# Mutating a nanobody against an ADP-ribosylglycohydrolase

The target is an ADP-ribosylglycohydrolase from Rhodopirellula.

Target sequence: MPQPSPSSELPDHHCPVCGSKQRVFLRYPWYICKECLALAEDGDGRRLEFGNVSFSGGFCFGYADEPDTASRVCGSVFCLIHHRPVYVTEARFGGIVAQPLTSSHTEGMHLYDNVDLTRRTTT

Starting nanobody, numbered sequentially along the chain: QVQLQESGGGLVQAGGSLRLSCAASGRTSTIKIMGWFRQAPGKEREFVAAINLDGGKTYDADSVKGRFAISRDNAKNTVYLQMNSLKPEDTAVYYCAASLSSRGFENFSNYDYWGQGTQVTVSS

Here is the predicted structure of the unmutated complex.
Amino acid sequence: MPQPSPSSELPDHHCPVCGSKQRVFLRYPWYICKECLALAEDGDGRRLEFGNVSFSGGFCFGYADEPDTASRVCGSVFCLIHHRPVYVTEARFGGIVAQPLTSSHTEGMHLYDNVDLTRRTTT
Amino acid sequence: QVQLQESGGGLVQAGGSLRLSCAASGRTSTIKIMGWFRQAPGKEREFVAAINLDGGKTYDADSVKGRFAISRDNAKNTVYLQMNSLKPEDTAVYYCAASLSSRGFENFSNYDYWGQGTQVTVSS
């Protein structure tokens, strides 16, 4: 099965960015909906895109205005949605998941091969 | 919300052709890529072809290269899969899919929206 299958018997969840109702995902509390994830930017305001590297897994990102450039393979990304920091990574069993960045994301395996894109580049 | 509806499936003799269509509706302006996957009984869902809606670049799985061609209409609301030189091993349910990201288009886990599928059966 390519996507998580939320249970219809659990309480509803709302995207923490836009408030849209969505199915609960116990493994990923407070997950951000796919439409809001599409708004993700680096610290310079460049729009980001995310993906799995292959059917067997892996995580990558690239810039939306350069779709033909090679994606950067990594473990996770810190980026911005509406100026708020978010954590983006591969979901268990495939796919991409995003959550508001919290202190729990700044330790342990969450930092494995992490790329922090929240800061502006120096000019 | 994006809704996808496939059409054009059916029964065809080996060596024949079919053209599948996928109509997208809803918030289609956010879609970056549309693709086709297929699943035969007892097998995993497999990538067939994809098209990047911003530039029109297309991608084909090796198993169908030279035989299948993905294309789109000018309004970018409908994507087509032209299937030529069909073989019995092409028999499967074909799914249209759409993604808000152009990254990882060969992996079905990267697709956010799916159609209900259309059956293609190739007889020998």

Every structure and outcome here reflects a computational prediction of the interface, and none comes from an experiment.

## 1. Variant F108M/D112Y

The CDR3 mutations F108M and D112Y are together predicted to be neutral. Binder F108 has no consistent partner, and methionine only grazes target F55. At position 112, tyrosine rests against the target's helical K34, as aspartate does. The contacts change little, and the starting design remains the running best.

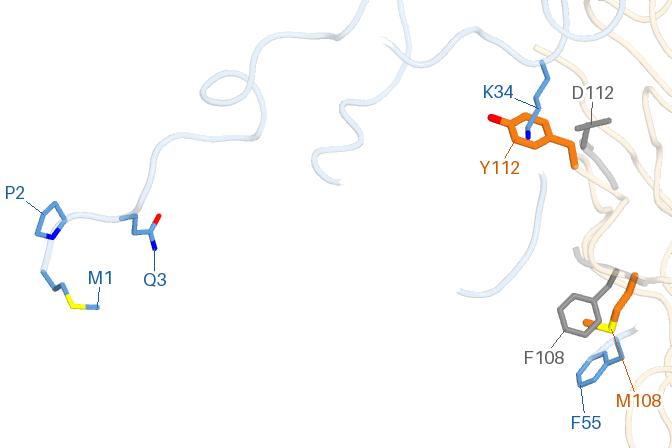
D112Y and F108M are shown with target K34 and F55, with old side chains in gray, new ones in orange and target residues in blue. Throughout, dashed lines are the polar contacts of just the one model drawn; the description keeps to bonds found in a majority of the models.

## 2. Variant S101R/N107A

Combining S101R and N107A in CDR3 is predicted to be deleterious. In the running best, binder S101 hydrogen-bonds to the backbone of target F50, while binder N107 bonds to the backbone of target S54 and lies against S54 and F55. The variant cannot be placed reliably on the target. Losing either bond could matter, but the two effects cannot be separated.

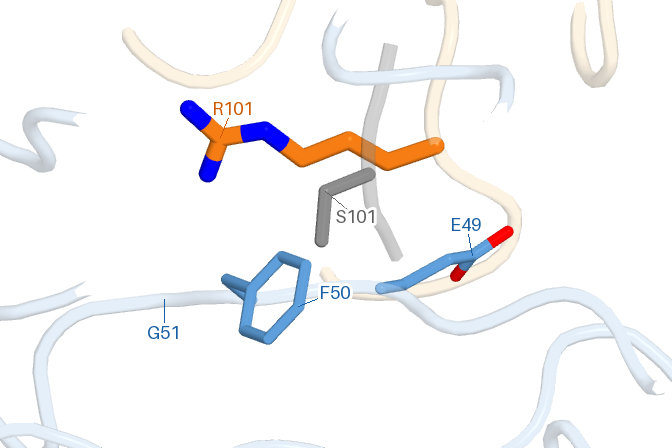
S101R is shown with target E49, F50 and G51.

## 3. Variant N52D

N52D, in the binder's CDR2, is inferior by the score. The asparagine only brushes target P67, and the aspartate variant has no dependable binding geometry. Because P67 lies between the acidic E66 and D68 in a target loop, charge repulsion is a plausible cause.

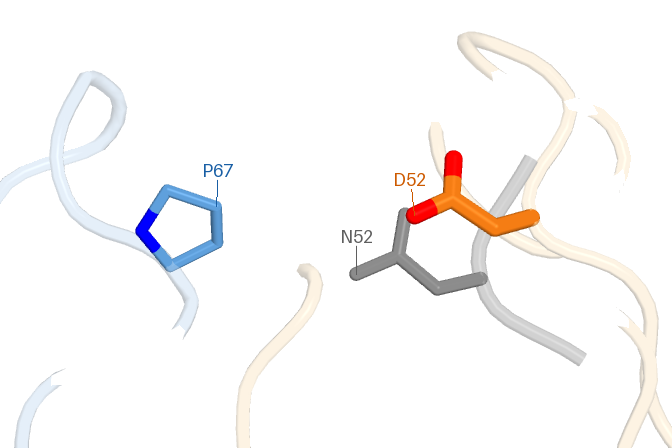
N52D is shown with target P67.

## 4. Variant S102I

The CDR3 mutation S102I is predicted to destabilize the complex severely. Binder S102 hydrogen-bonds to the target strand residue E49 through both backbone and side chain. The variant's placement is uncertain, but isoleucine has no polar group to offer that carboxylate, which may account for the loss.

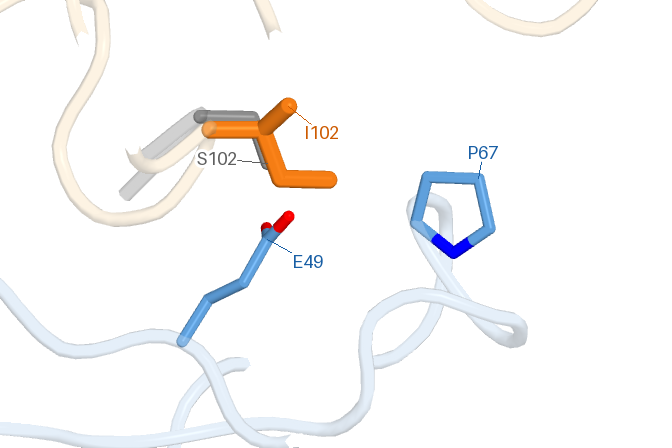
S102I is shown with target E49 and P67.

## 5. Variant S102R

At the same position, S102R is predicted to be beneficial. Arginine keeps the backbone hydrogen bond to target E49 and replaces the hydroxyl's bond with a salt bridge. It also reaches a target loop, bonding to the backbone of A64 and resting on P67.

Nearby, binder S109 gains a hydrogen bond to target N52, while binder R103 gives up its salt bridge to target E49 and its packing on F50. The new side chain's charge and reach appear to outweigh these losses. S102R enters the running best.

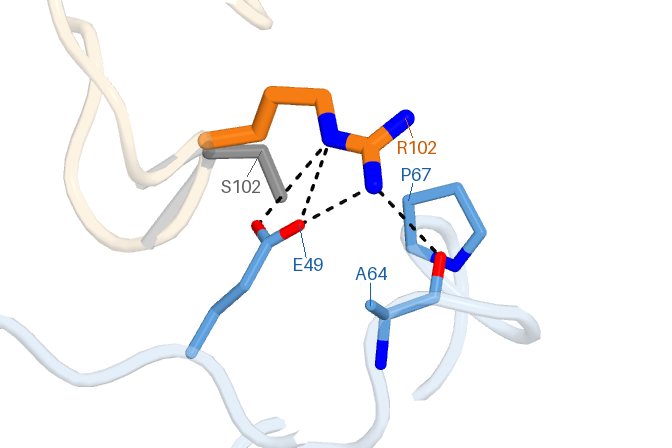
S102R is shown with target E49, A64 and P67.

## 6. Variant Y59A

Y59A, in CDR2, is far inferior by the score. The tyrosine makes only glancing contact with target D68, yet without it the nanobody has no convincing docked position. The contacts do not explain so large an effect, although the ring may support the binder's own structure.

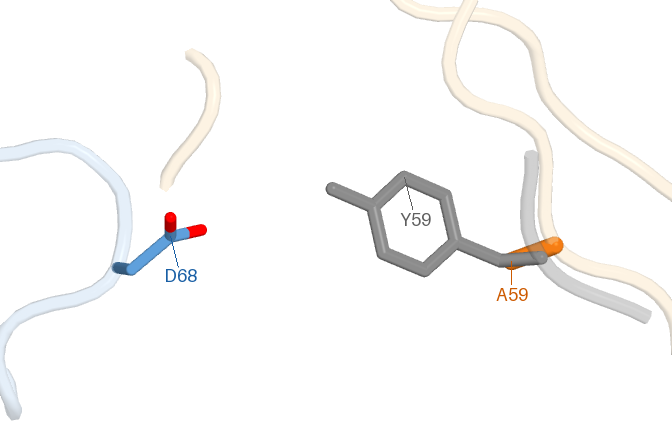
Y59A is shown with target D68.

## 7. Variant S101Y/Y113D

Together, the CDR3 mutations S101Y and Y113D are predicted to be strongly deleterious. They remove the serine that touches target E49 and bonds to the F50 backbone, along with the tyrosine that bonds to E35 in a target helix. Crowding at binder position 101 and repulsion between the new aspartate and target E35 are both possible, but the modelled complex is too uncertain to show either.

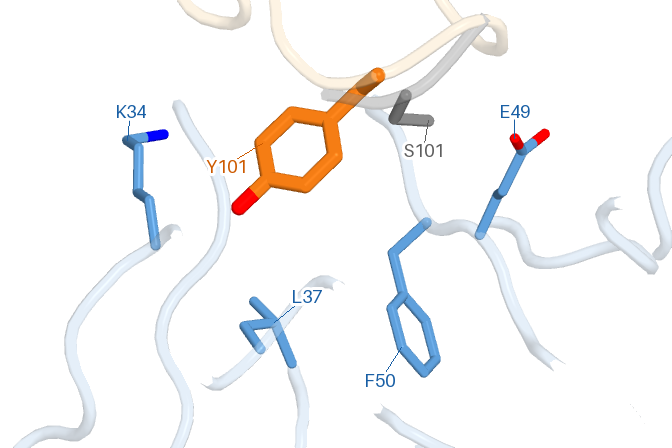
S101Y is shown with target K34, L37, E49 and F50.

## 8. Variant N107S

N107S, in CDR3, is about level with the running best by the score. Serine preserves the asparagine's hydrogen bond to the backbone of target S54 and also nestles against that residue. Binder R103 picks up contact with target F50 and a hydrogen bond to T69, without a net advantage. A smaller polar residue seems able to do the same job, and the mutation is not carried forward.

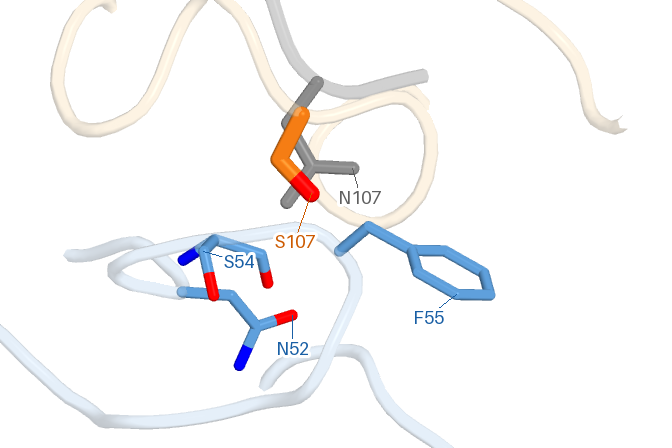
N107S is shown with target N52, S54 and F55.

## 9. Variant N52R

In the binder's CDR2, N52R is predicted to stabilize the complex. Where asparagine scarcely reaches target P67, arginine lies against it and forms a salt bridge with target D68. Binder S109 loses its hydrogen bond to target N52, evidently a tolerable cost. Taken with the opposite result for aspartate, this suggests that the acidic target loop favors a positive partner. The running best now carries N52R and S102R.

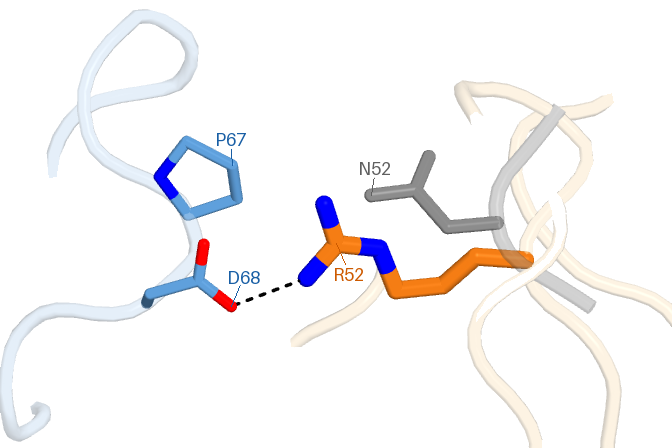
N52R is shown with target P67 and D68.

## 10. Variant S101Y

On its own, S101Y is predicted to destabilize the complex greatly. The new CDR3 tyrosine presses against target A38, E49 and F50, but the serine's hydrogen bond to the F50 backbone disappears. Broader packing apparently cannot replace a well-placed bond to this strand.

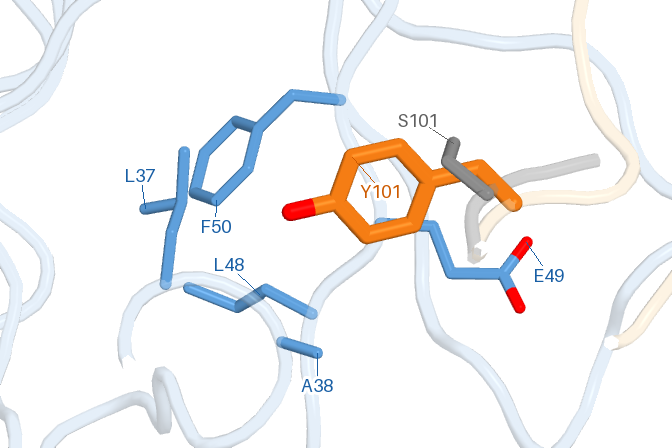
S101Y is shown with target A38, E49 and F50.

## 11. Variant S101Y/N107F

Pairing S101Y with N107F in CDR3 gives a variant far inferior by the score. Tyrosine again trades the bond to target F50 for packing. Phenylalanine loses the asparagine's hydrogen bond, made in this running best to the backbone of target V53, and spreads over V53, S54 and F55. Binder S109 regains its bond to target N52.

Since S101Y alone causes a large loss, this variant says little about N107F. Neither mutation is kept from it.

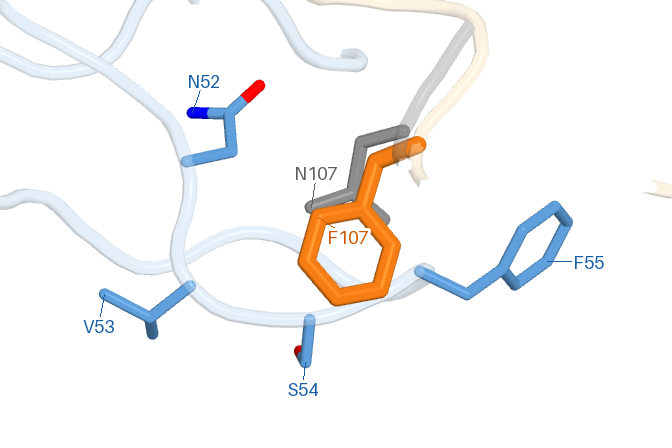
N107F is shown with target N52, V53, S54 and F55.

## 12. Variant R103Q

A strongly deleterious effect is predicted for R103Q in CDR3. The arginine fits against target E49, G62 and P67, and hydrogen-bonds to S71 and the backbones of Y63, E66 and T69. Glutamine contacts target E49 and F50 and keeps the bond to S71, but loses those backbone bonds. Arginine's length and branched array of hydrogen-bond donors probably let it engage this loop in a way the shorter amide cannot.

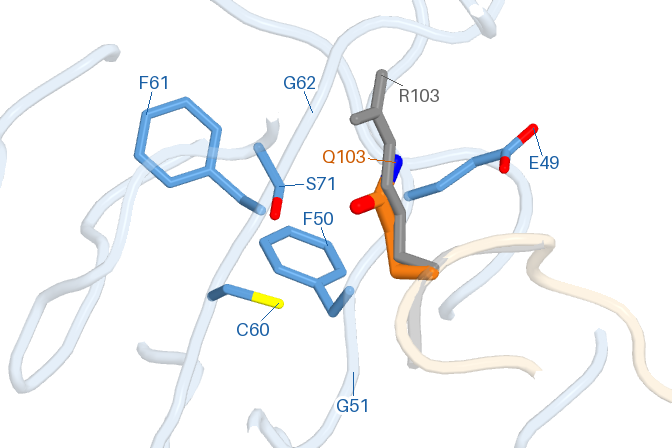
R103Q is shown with target E49, F50, G62 and S71.

## 13. Variant N107F/N110S

The CDR3 pair N107F and N110S is superior by the score. Binder F107 exchanges the hydrogen bond to target V53 for packing along the loop from N52 through F55. Binder S110 retains the asparagine's bond to the backbone of target N52 but sheds its packing on G51 and N52. Elsewhere, binder S101 gains contact with target E49, binder R103 packs against target S71, and binder S109 bonds to target N52.

The ring may cover the loop well while the smaller serine makes room, but neither mutation is tested alone, so the credit belongs to the pair. Both join the running best.

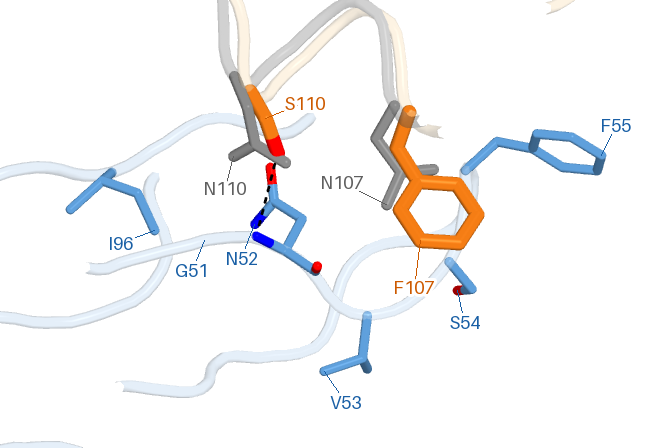
N107F and N110S are shown with target G51 through F55 and I96.

## 14. Variant K32I/R102Y

K32I in CDR1, combined with R102Y in CDR3, is predicted to destabilize the complex sharply. Both original residues form salt bridges with target E49, and the arginine also engages target A64 and P67. No trustworthy arrangement emerges for the variant. Removing positive charge around E49 is a likely cause, though each mutation's share is unknown.

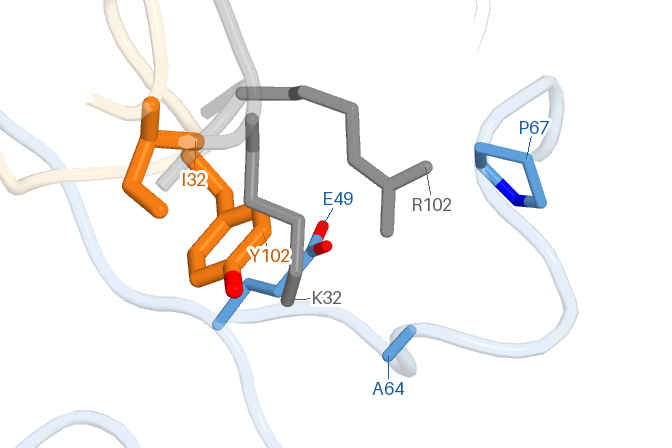
R102Y and K32I are shown with target E49, A64 and P67.

## 15. Variant R52N

The CDR2 reversion R52N is predicted to be deleterious. The salt bridge to target D68 vanishes, and packing on P67 dwindles to a light touch. This mirrors variant 9 and suggests that the arginine remains useful after the changes in CDR3.

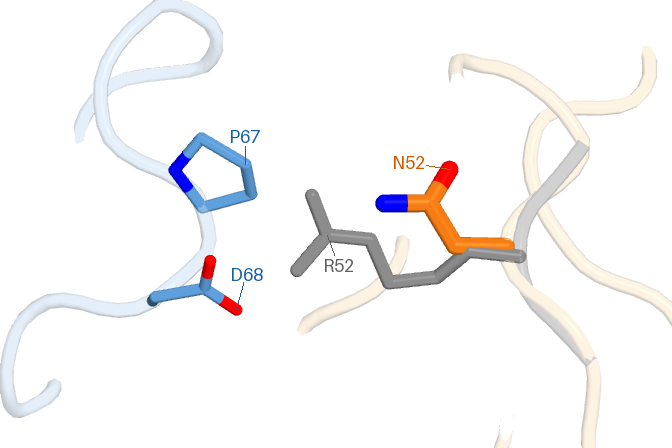
R52N is shown with target P67 and D68.

## 16. Variant S101A

By the score, S101A in CDR3 is far inferior to the running best. Alanine still sits against target E49 but has no hydroxyl to bond to the F50 backbone, and binder R103 loses its packing on target S71. Because alanine adds no bulk, the missing hydrogen bond is the simplest explanation shared by the mutations at this position.

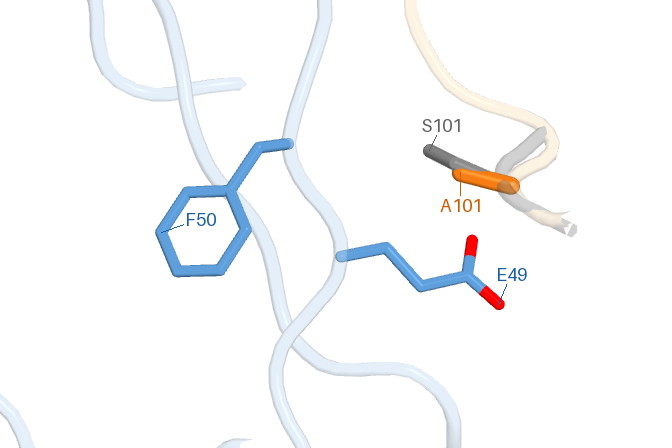
S101A is shown with target E49 and F50.

## 17. Variant R52I/S109Q

R52I in CDR2 and S109Q in CDR3 are jointly predicted to be highly deleterious. Isoleucine loses the arginine's hold on target P67 and D68, and binder K57 also loses its salt bridge to D68. Glutamine stays against target G94 but bonds to the backbone of target F55 in place of N52. Variant 15 suggests that losing the arginine contributes, while the effect of S109Q is unresolved. The running best is unchanged.

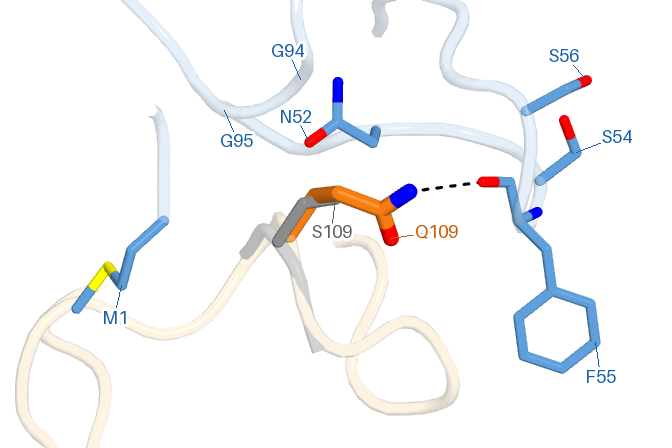
S109Q is shown with target N52, F55 and G94.

## What the target wants from a binder

The best design overall is variant 13, which carries N52R, S102R, N107F and N110S. It is far superior to the starting nanobody by the score, and its interface is predicted with confidence.

Final sequence: QVQLQESGGGLVQAGGSLRLSCAASGRTSTIKIMGWFRQAPGKEREFVAAIRLDGGKTYDADSVKGRFAISRDNAKNTVYLQMNSLKPEDTAVYYCAASLSRRGFEFFSSYDYWGQGTQVTVSS

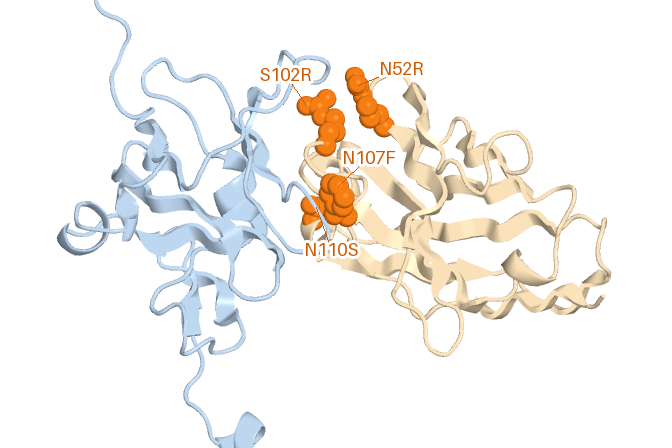
The whole final complex is shown with the target in pale blue, the binder in pale orange and the side chains that differ from the start as orange spheres.

The predictions favor an interface centered on binder positions 101 to 103. Serine at 101 supplies a small hydroxyl for the backbone of target F50. Arginine at 102 pairs with target E49 and reaches A64 and P67, while arginine at 103 bonds to the target backbone at Y63, E66 and T69. Further positive charge surrounds this center, with binder K32 facing target E49 and binder R52 and K57 facing target D68.

Along the target loop from N52 to F55, the predictions allow more variety. Binder position 107 accepts asparagine or serine, and the favored combination is phenylalanine there with serine at 110. They also favor keeping binder Y59, despite its slight contact.

The changes to avoid, by these predictions, are replacing binder S101 with either a larger or a smaller residue, shortening R103 to glutamine, placing a hydrophobic residue at 102, and removing or reversing the positive charge at 52.